# Fitting an antibody to the helix and strands of bS6m

How does an antibody grip a surface where greasy side chains, charges and bare backbone lie side by side? Burying the greasy parts pays, but every polar group stripped of water needs a new partner. That was the problem posed by our target, the small ribosomal subunit protein bS6m from Laurasiatheria.

The target sequence was: MPRYELALILKAMQRPETAAALKRTLEALMDRGAVVRSLENLGERTLPYKMSAHSQRHTRGGYFLVDFYAPTTTVASIMEHLSRDIDVIRPNVVKHPLTQEVKECEGIVPVPLEEKLYSTKKRK

We began with this antibody Fv: VH: QVQLVQSGAEVKKPGASVKVSCKASGYNALKAAIHWVRQAPGQGLEWMGYILLLVGATSYHQNFKDRVTMTRDTSISTAYMELSRLRSDDTAVYYCARTRETKDPQRGFGIWGQGTTVTVSS VL: DIVMSQSPSSLSASVGDRVTITCKSSQSLYDDDYDINVLAWYQQKPGKSPKLLIYWASTRESGVPDRFSGSGSGTDFTLTISSLQPEDFATYYCQQGYFGFTFGQGTKLEIK

Computed backbone of the complex, before any changes:
Amino acid sequence: MPRYELALILKAMQRPETAAALKRTLEALMDRGAVVRSLENLGERTLPYKMSAHSQRHTRGGYFLVDFYAPTTTVASIMEHLSRDIDVIRPNVVKHPLTQEVKECEGIVPVPLEEKLYSTKKRK
Amino acid sequence: QVQLVQSGAEVKKPGASVKVSCKASGYNALKAAIHWVRQAPGQGLEWMGYILLLVGATSYHQNFKDRVTMTRDTSISTAYMELSRLRSDDTAVYYCARTRETKDPQRGFGIWGQGTTVTVSS
Amino acid sequence: DIVMSQSPSSLSASVGDRVTITCKSSQSLYDDDYDINVLAWYQQKPGKSPKLLIYWASTRESGVPDRFSGSGSGTDFTLTISSLQPEDFATYYCQQGYFGFTFGQGTKLEIK
Repeated sequence: MPRYELALILKAMQRPETAAALKRTLEALMDRGAVVRSLENLGERTLPYKMSAHSQRHTRGGYFLVDFYAPTTTVASIMEHLSRDIDVIRPNVVKHPLTQEVKECEGIVPVPLEEKLYSTKKRK
Repeated sequence: QVQLVQSGAEVKKPGASVKVSCKASGYNALKAAIHWVRQAPGQGLEWMGYILLLVGATSYHQNFKDRVTMTRDTSISTAYMELSRLRSDDTAVYYCARTRETKDPQRGFGIWGQGTTVTVSS
Repeated sequence: DIVMSQSPSSLSASVGDRVTITCKSSQSLYDDDYDINVLAWYQQKPGKSPKLLIYWASTRESGVPDRFSGSGSGTDFTLTISSLQPEDFATYYCQQGYFGFTFGQGTKLEIK
């Protein structure tokens, strides 16, 4: 199963409501066959721009990262599920690179982070 | 140093409920996923579901989802499995288990509780 | 559910024998992203909790003797004990962790 990272922005809410939203998000992943590696609470933050979700504008949100393994088909399903959750401002799933290649040879520079995130562009 | 210690044996009548505890110890015990596995006498191992201790998120096997409830108490690092509407074929040893490393959930269960015998008889 | 089928259900062997136990899954357990098979083998003695022997089909858990080895890929897997010892008489289970978690029905290894 590929490894993914879910970047989750929840509505700014009180602690019990935030915990409930996070719990149901994780249960949706787990029920679809995902296996969670770790969860990080990045805290409540000012959003980089006003985001509209579920007919409300938001200026702040709670940020979480969920590191997990899942079947490839789970990503579309979980994204659809989270899009309907009124407490979720934005879900975003990024596939983790399986191997980070750092080659310290004479004159060879490591692949930039951006290239690792967006593509496996191997030269022909 | 990482250990799972379970509550003692239980005898129940059909129709009752049973709640088994599993105390996790060691540094960062709360980061664990606790799985519940049962074994009827002379039979194999049967996975029931699991709980993420820190958040309380659960996922149940469909054979148990209408009768099992998994909970936890983070202040004492303890997971609970409650099975309701007990039948005689629920007689089994109930184990809790976890992976040895919390960030390696695909490695299989390296840490097991000692098991809790639940006997359901009229 | 991914169904796990073990063979044989039981076998008898003598100390020093080479023993082979097979496990077949109803779906592939191969994860081509990590080049692993998400399969574990456990040993269980009467009255005791299971003990993890092998994970990822072929990697021994720390502290497991070299005589235990796992092999196979996709749907067909094998646990081999190269030279059976008296303490190896137990029941052995395979387990998939690819989608959900399911165990094989077990293989009981008895002393001849």

All structures and outcomes here were computed, so take them as plausible predictions that no experiment has checked. H: and L: mark the binder's heavy and light chains, target residues have no prefix, and numbering runs sequentially along each chain. A script chose the mutations, making each mutant from the running best.

## 1. H:Ser59Trp and H:Thr102Asn

As a variant of the starting design, H:Ser59Trp with H:Thr102Asn was predicted to be a far weaker binder. H:Ser59, in CDR-H2, had rested against Met30 and hydrogen-bonded to Asp31, while H:Thr102, in CDR-H3, only grazed Arg37. The mutant could not be placed reliably. Tryptophan may have crowded the target's helix, though either mutation could have been responsible.

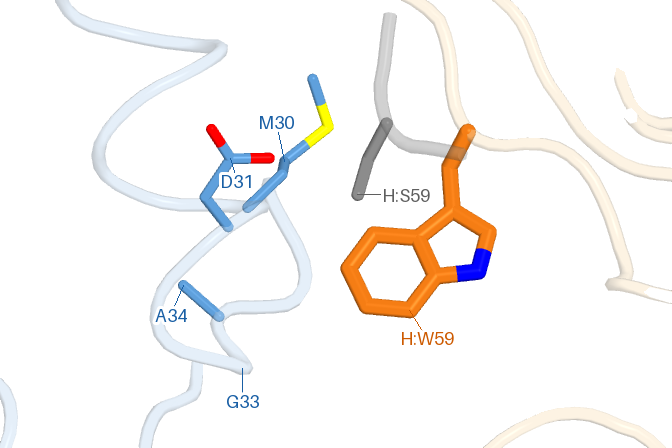
H:Ser59Trp near Met30 and Asp31, with the old side chain gray, the new one orange and target residues blue. Here and below, any dashes link polar atoms that lie close in one sampled model; the description keeps to bonds found in a majority of the models.

## 2. H:Ala57Gln and H:Ser59Ile

Carrying H:Ala57Gln and H:Ser59Ile, the binder formed a much weaker modelled interaction than the running best. In CDR-H2, H:Ala57 had nestled among Leu26, Glu27 and Met30, close to the bond between H:Ser59 and Asp31. No dependable pose emerged, perhaps because this stretch lay too near the helix for larger side chains.

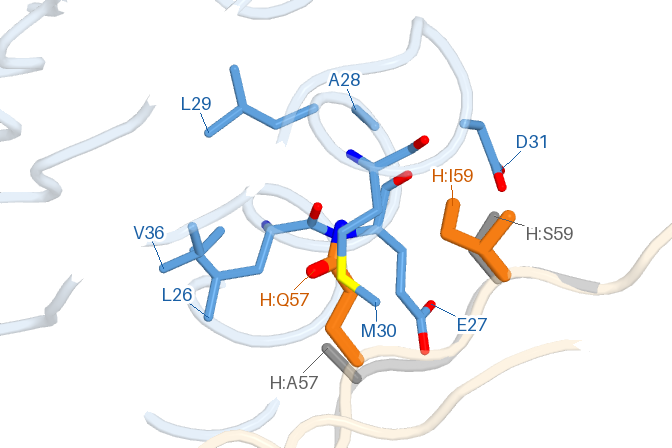
H:Ala57Gln and H:Ser59Ile laid onto the earlier pose, beside Leu26, Glu27, Met30 and Asp31.

## 3. H:Val55Met and H:Lys103Tyr

Our model suggested that H:Val55Met with H:Lys103Tyr severely hindered recognition. H:Val55, in CDR-H2, had touched Lys23 and Leu26; H:Lys103, in CDR-H3, had lain against Arg37 and bonded to it through its own backbone. With the new pose uncertain, we could not apportion the blame.

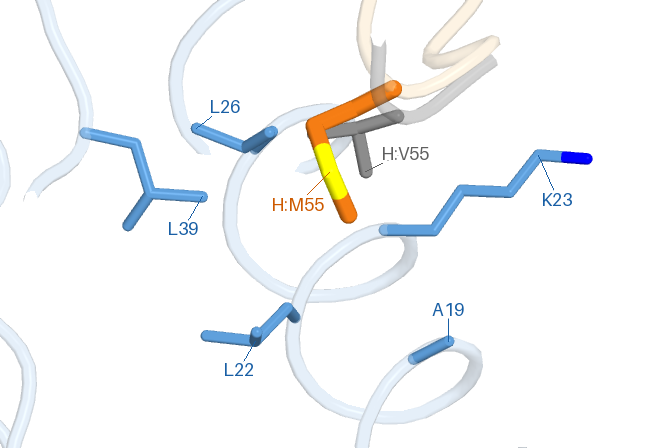
H:Val55Met with Leu22, Lys23, Leu26 and Leu39.

## 4. H:Ala33Pro

Predicted binding after H:Ala33Pro was far weaker. This CDR-H1 alanine had no lasting target contact, and the mutant had no trustworthy pose, so contacts offered no explanation. Proline removes a backbone NH and restricts the chain, which may have distorted the loop.

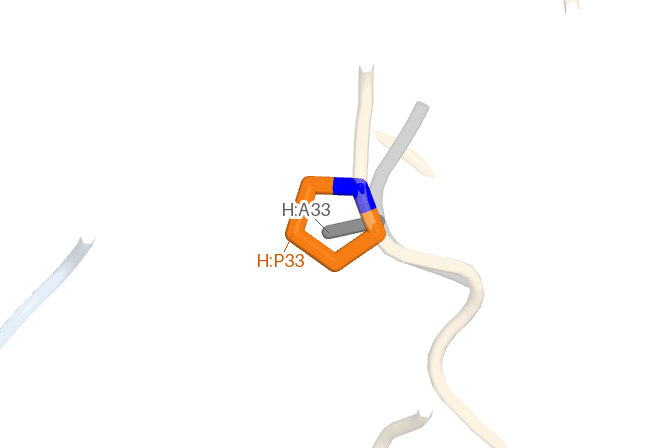
H:Ala33Pro laid onto the earlier pose, with no target residue near enough to draw.

## 5. H:Tyr50Phe

The H:Tyr50Phe variant was computed to be a much weaker binder. This CDR-H2 tyrosine had leaned on Met30 and hydrogen-bonded to the backbone of Ala34. Phenylalanine lacks only the hydroxyl, yet the model could no longer settle on a complex, suggesting that this small group helped position the antibody.

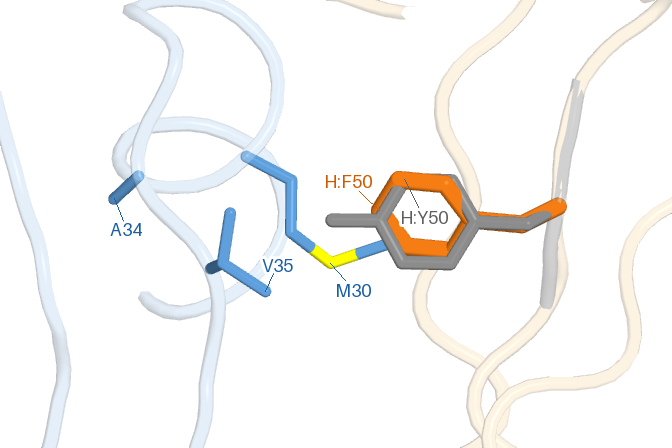
H:Tyr50Phe laid onto the earlier pose, beside Met30, Ala34 and Val35.

## 6. H:Lys103Asp and L:Tyr34Met

With H:Lys103Asp and L:Tyr34Met, the predicted interaction roughly matched that of the running best, which stayed in place. Aspartate preserved the backbone bond to Arg37 but not the packing. In CDR-L1, methionine kept tyrosine's contact with Tyr69 and gave up Arg3 and Leu98. The salt bridge from L:Asp33 to Lys95 also went. Either these contacts mattered little, or the mutations offset each other.

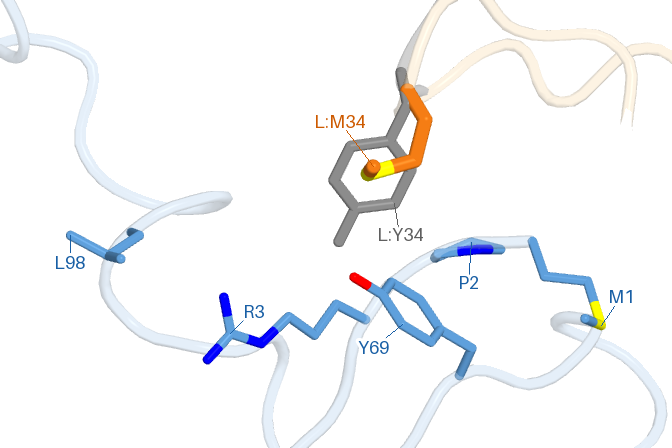
L:Tyr34Met with Arg3, Tyr69 and Leu98.

## 7. L:Asp31Tyr and L:Gly97Asp

The model indicated that L:Asp31Tyr with L:Gly97Asp hindered recognition. In CDR-L1, tyrosine still touched Met1 but lost aspartate's hydrogen bond to its backbone. In CDR-L3, glycine had brushed Met1, whereas the new aspartate found no steady partner. The lost bond or the unpaired charge could have been the cost.

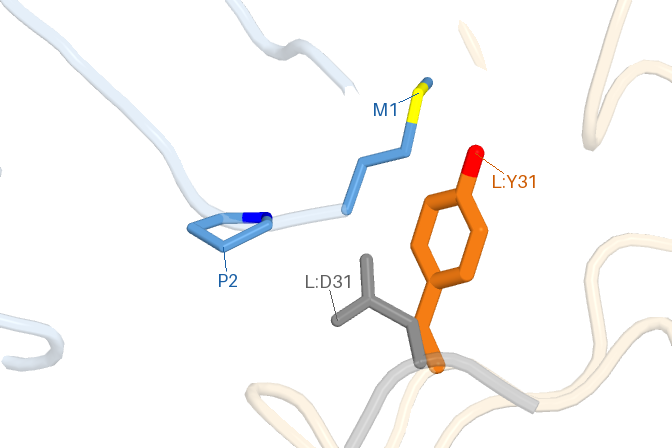
L:Asp31Tyr beside Met1 and Pro2.

## 8. H:Thr58Leu

Binding after H:Thr58Leu was expected to be far weaker. This CDR-H2 threonine had hydrogen-bonded to Glu27 through backbone and side chain, and the mutant gave no reliable pose. Leucine adds bulk and removes the hydroxyl; this arrangement of the complex may have been sensitive to either.

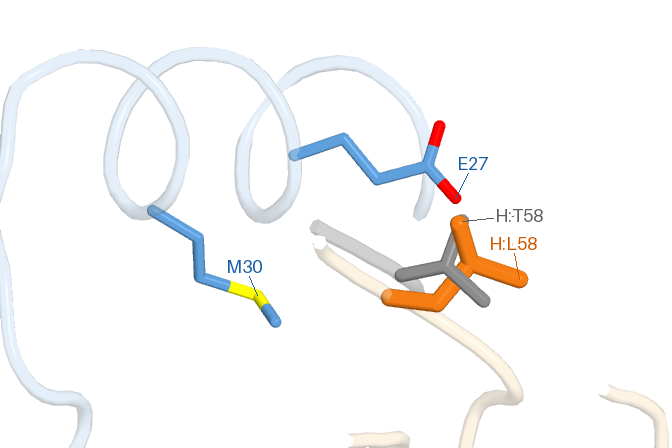
H:Thr58Leu beside Glu27 and Met30.

## 9. H:Pro105Tyr

As a variant of the running best, H:Pro105Tyr was predicted to be about equally effective, and was not kept. This CDR-H3 proline had sat against Val35, Arg37 and Tyr69. Tyrosine retained Tyr69 and reached Met1, bonding to its backbone. Losses elsewhere, including the L:Asp33 salt bridge, may have cancelled that gain.

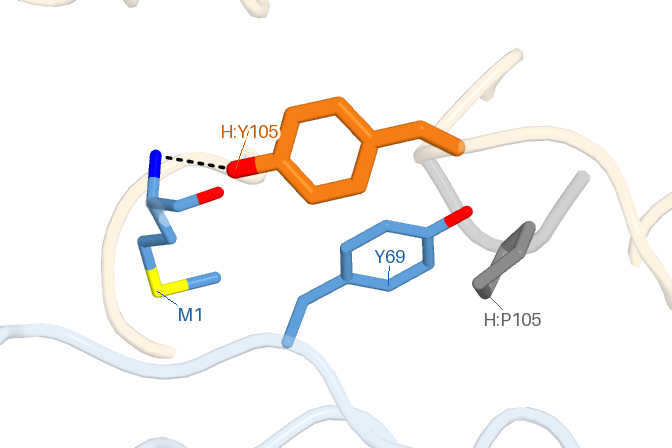
H:Pro105Tyr near Met1 and Tyr69, with the old binder laid onto the new pose.

## 10. H:Ala57Val and L:Phe99Met

Carrying H:Ala57Val and L:Phe99Met, the binder formed a far weaker computed interaction than the running best, still the starting design. The alanine had fitted against the helix, and L:Phe99, in CDR-L3, against Arg32, Gly33 and Pro71. The mutant's placement was unresolved. Crowding at H:Ala57 would fit mutant 2 as well, but that position was never changed alone.

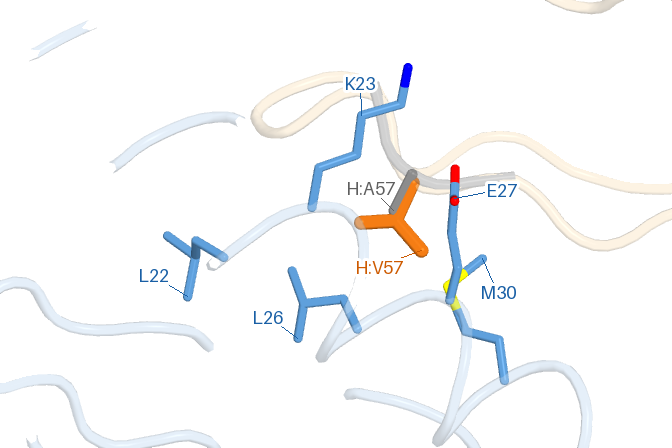
H:Ala57Val laid onto the earlier pose, near Leu26, Glu27 and Met30.

## 11. L:Tyr34Ile

Our model suggested that L:Tyr34Ile enhanced recognition, and it became the running best. Tyrosine had contacted Arg3, Tyr69 and Leu98, while isoleucine held no steady contact, and H:Tyr50 lost its bond to Ala34. So the contacts did not explain the gain. Conceivably, removing the ring let neighbouring loops settle more comfortably.

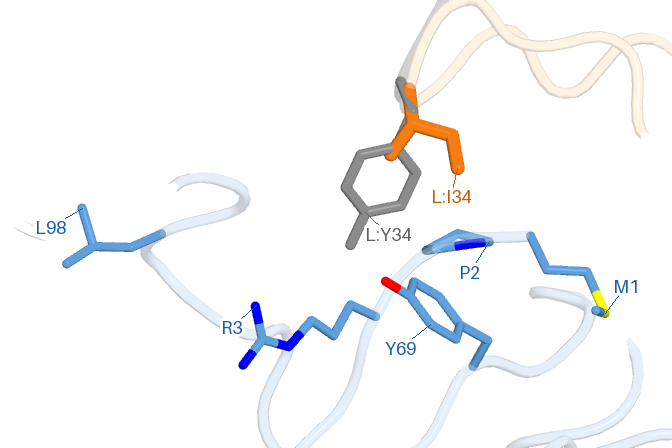
L:Tyr34Ile with Arg3, Tyr69 and Leu98.

## 12. H:Thr99Glu and H:Gln106Tyr

Predicted binding after H:Thr99Glu and H:Gln106Tyr was stronger, and both CDR-H3 mutations were carried forward. Where threonine had lacked a steady partner, glutamate formed a salt bridge with Arg37. Tyrosine kept glutamine's packing against Tyr69 and added a hydrogen bond from its own backbone.

The whole pose also moved. H:Lys31, in CDR-H1, now touched Ser38, paired backbones with Leu39 and formed a salt bridge with Glu40. Meanwhile, H:Thr58 and H:Ser59 lost their side-chain bonds to Glu27 and Asp31. The binder seemed to have profited by trading helix contacts for strand contacts, though neither mutation could be credited alone.

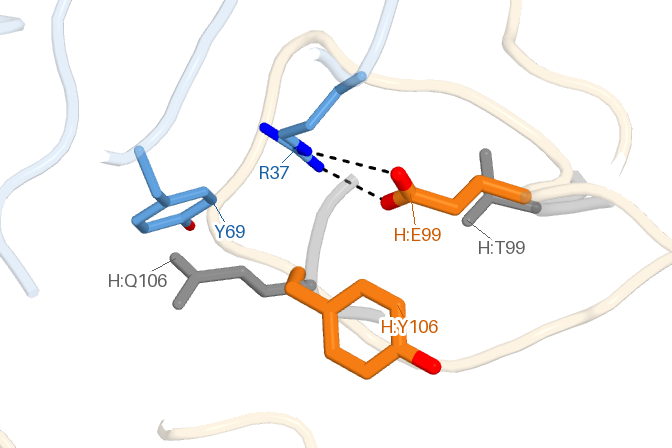
H:Gln106Tyr and H:Thr99Glu near Arg37 and Tyr69, with the old binder laid onto the new pose.

## 13. H:Pro105Gln

The H:Pro105Gln variant was modelled as about equally effective, leaving the running best unchanged. By now proline only skimmed Arg3, Arg37 and Tyr69. Glutamine lay against Arg3 and bonded to its backbone, and other contacts formed around the target's N-terminus, but H:Tyr106 lost its bond to Tyr69. As in mutant 9, gains and losses apparently balanced.

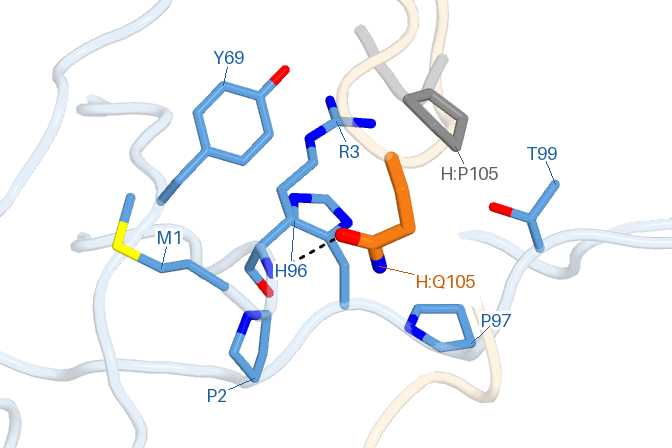
H:Pro105Gln with Met1, Pro2, Arg3 and Tyr69.

## 14. H:Ala32Leu and H:Thr58Ala

Carrying H:Ala32Leu and H:Thr58Ala, the binder formed a stronger predicted interaction and became the running best. In CDR-H1, alanine had scarcely reached Arg37 and Ser38, whereas leucine packed against Ser38. H:Thr58 had already loosened from Glu27, so its hydroxyl was probably dispensable by then; its replacement just grazed Met30. Arg37 also exchanged contacts with H:Thr102 for new ones with H:Glu99 and H:Pro105. Better packing along the strand was a plausible cause, but the mutations were not separated.

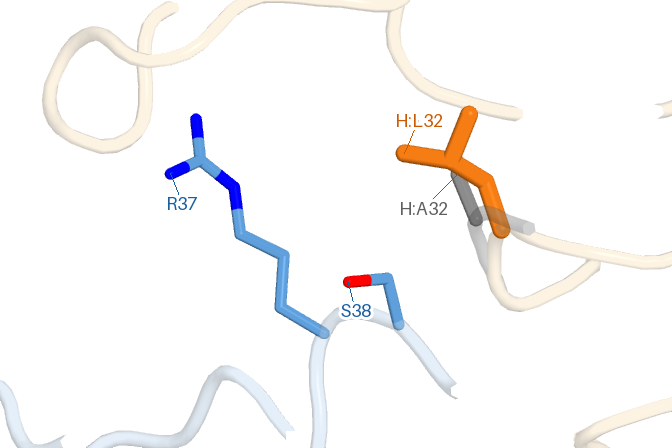
H:Ala32Leu beside Arg37 and Ser38.

## 15. H:Ala33Asp and L:Asp35Arg

The model indicated that H:Ala33Asp with L:Asp35Arg greatly hindered recognition, and both were discarded. H:Ala33 had come to pair backbones with Arg37, a contact that aspartate lost. The pose shifted, restoring some CDR-H2 contacts but parting H:Lys31 from Leu39 and Glu40. In CDR-L1, neither L:Asp35 nor its replacement steadily touched the target. A charge beside the paired backbones was therefore the likelier culprit, though unproven.

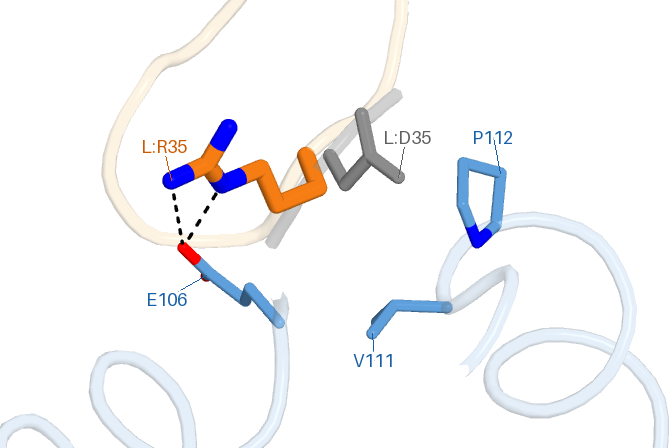
L:Asp35Arg with Glu106, Val111 and Pro112 of the target, the old binder laid onto the new pose.

## What the target asked of a binder

The overall best was mutant 14, combining L:Tyr34Ile, H:Thr99Glu, H:Gln106Tyr, H:Ala32Leu and H:Thr58Ala. It was predicted to bind far better than the start, with a confidently modelled interface.

Its sequence was: VH: QVQLVQSGAEVKKPGASVKVSCKASGYNALKLAIHWVRQAPGQGLEWMGYILLLVGAASYHQNFKDRVTMTRDTSISTAYMELSRLRSDDTAVYYCARERETKDPYRGFGIWGQGTTVTVSS VL: DIVMSQSPSSLSASVGDRVTITCKSSQSLYDDDIDINVLAWYQQKPGKSPKLLIYWASTRESGVPDRFSGSGSGTDFTLTISSLQPEDFATYYCQQGYFGFTFGQGTKLEIK

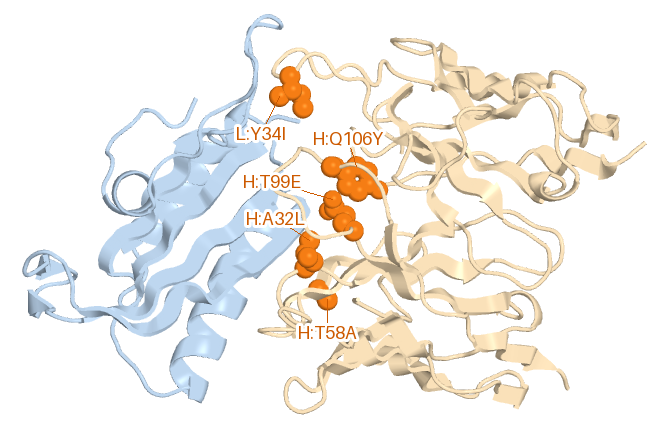
The final complex, with the target pale blue, the binder pale orange and the mutated side chains as orange spheres.

So what did the predictions favor? Along the target's strand, they favored backbone pairing supported by complementary charges. H:Lys31 and H:Ala33 paired with Leu39 and Arg37, and between them the hydrophobic H:Leu32 covered Ser38. A positive side chain, H:Lys31, met Glu40, and a negative one, H:Glu99, met Arg37.

Over the helix and adjoining strand, they favored close hydrophobic packing from H:Leu52, H:Leu54 and H:Val55, with small residues at H:Ala57 and H:Ser59. H:Tyr50 supplied a ring against Met30 and a hydroxyl that finally bonded to the backbone of Val36. Around this core, the aromatic H:Tyr106 met Tyr69, L:Asp33 paired with Lys95, L:Ile34 now touched Thr99, and L:Phe99 and L:Phe101 covered Met1 and Val35. H:Pro105 tolerated substitution without benefit.

The predictions argued against removing the H:Tyr50 hydroxyl, putting proline at H:Ala33 or, in the starting pose, putting leucine at H:Thr58. Less certainly, since those mutations came in pairs, they also argued against charge at H:Ala33 and extra bulk at H:Ala57 and H:Ser59.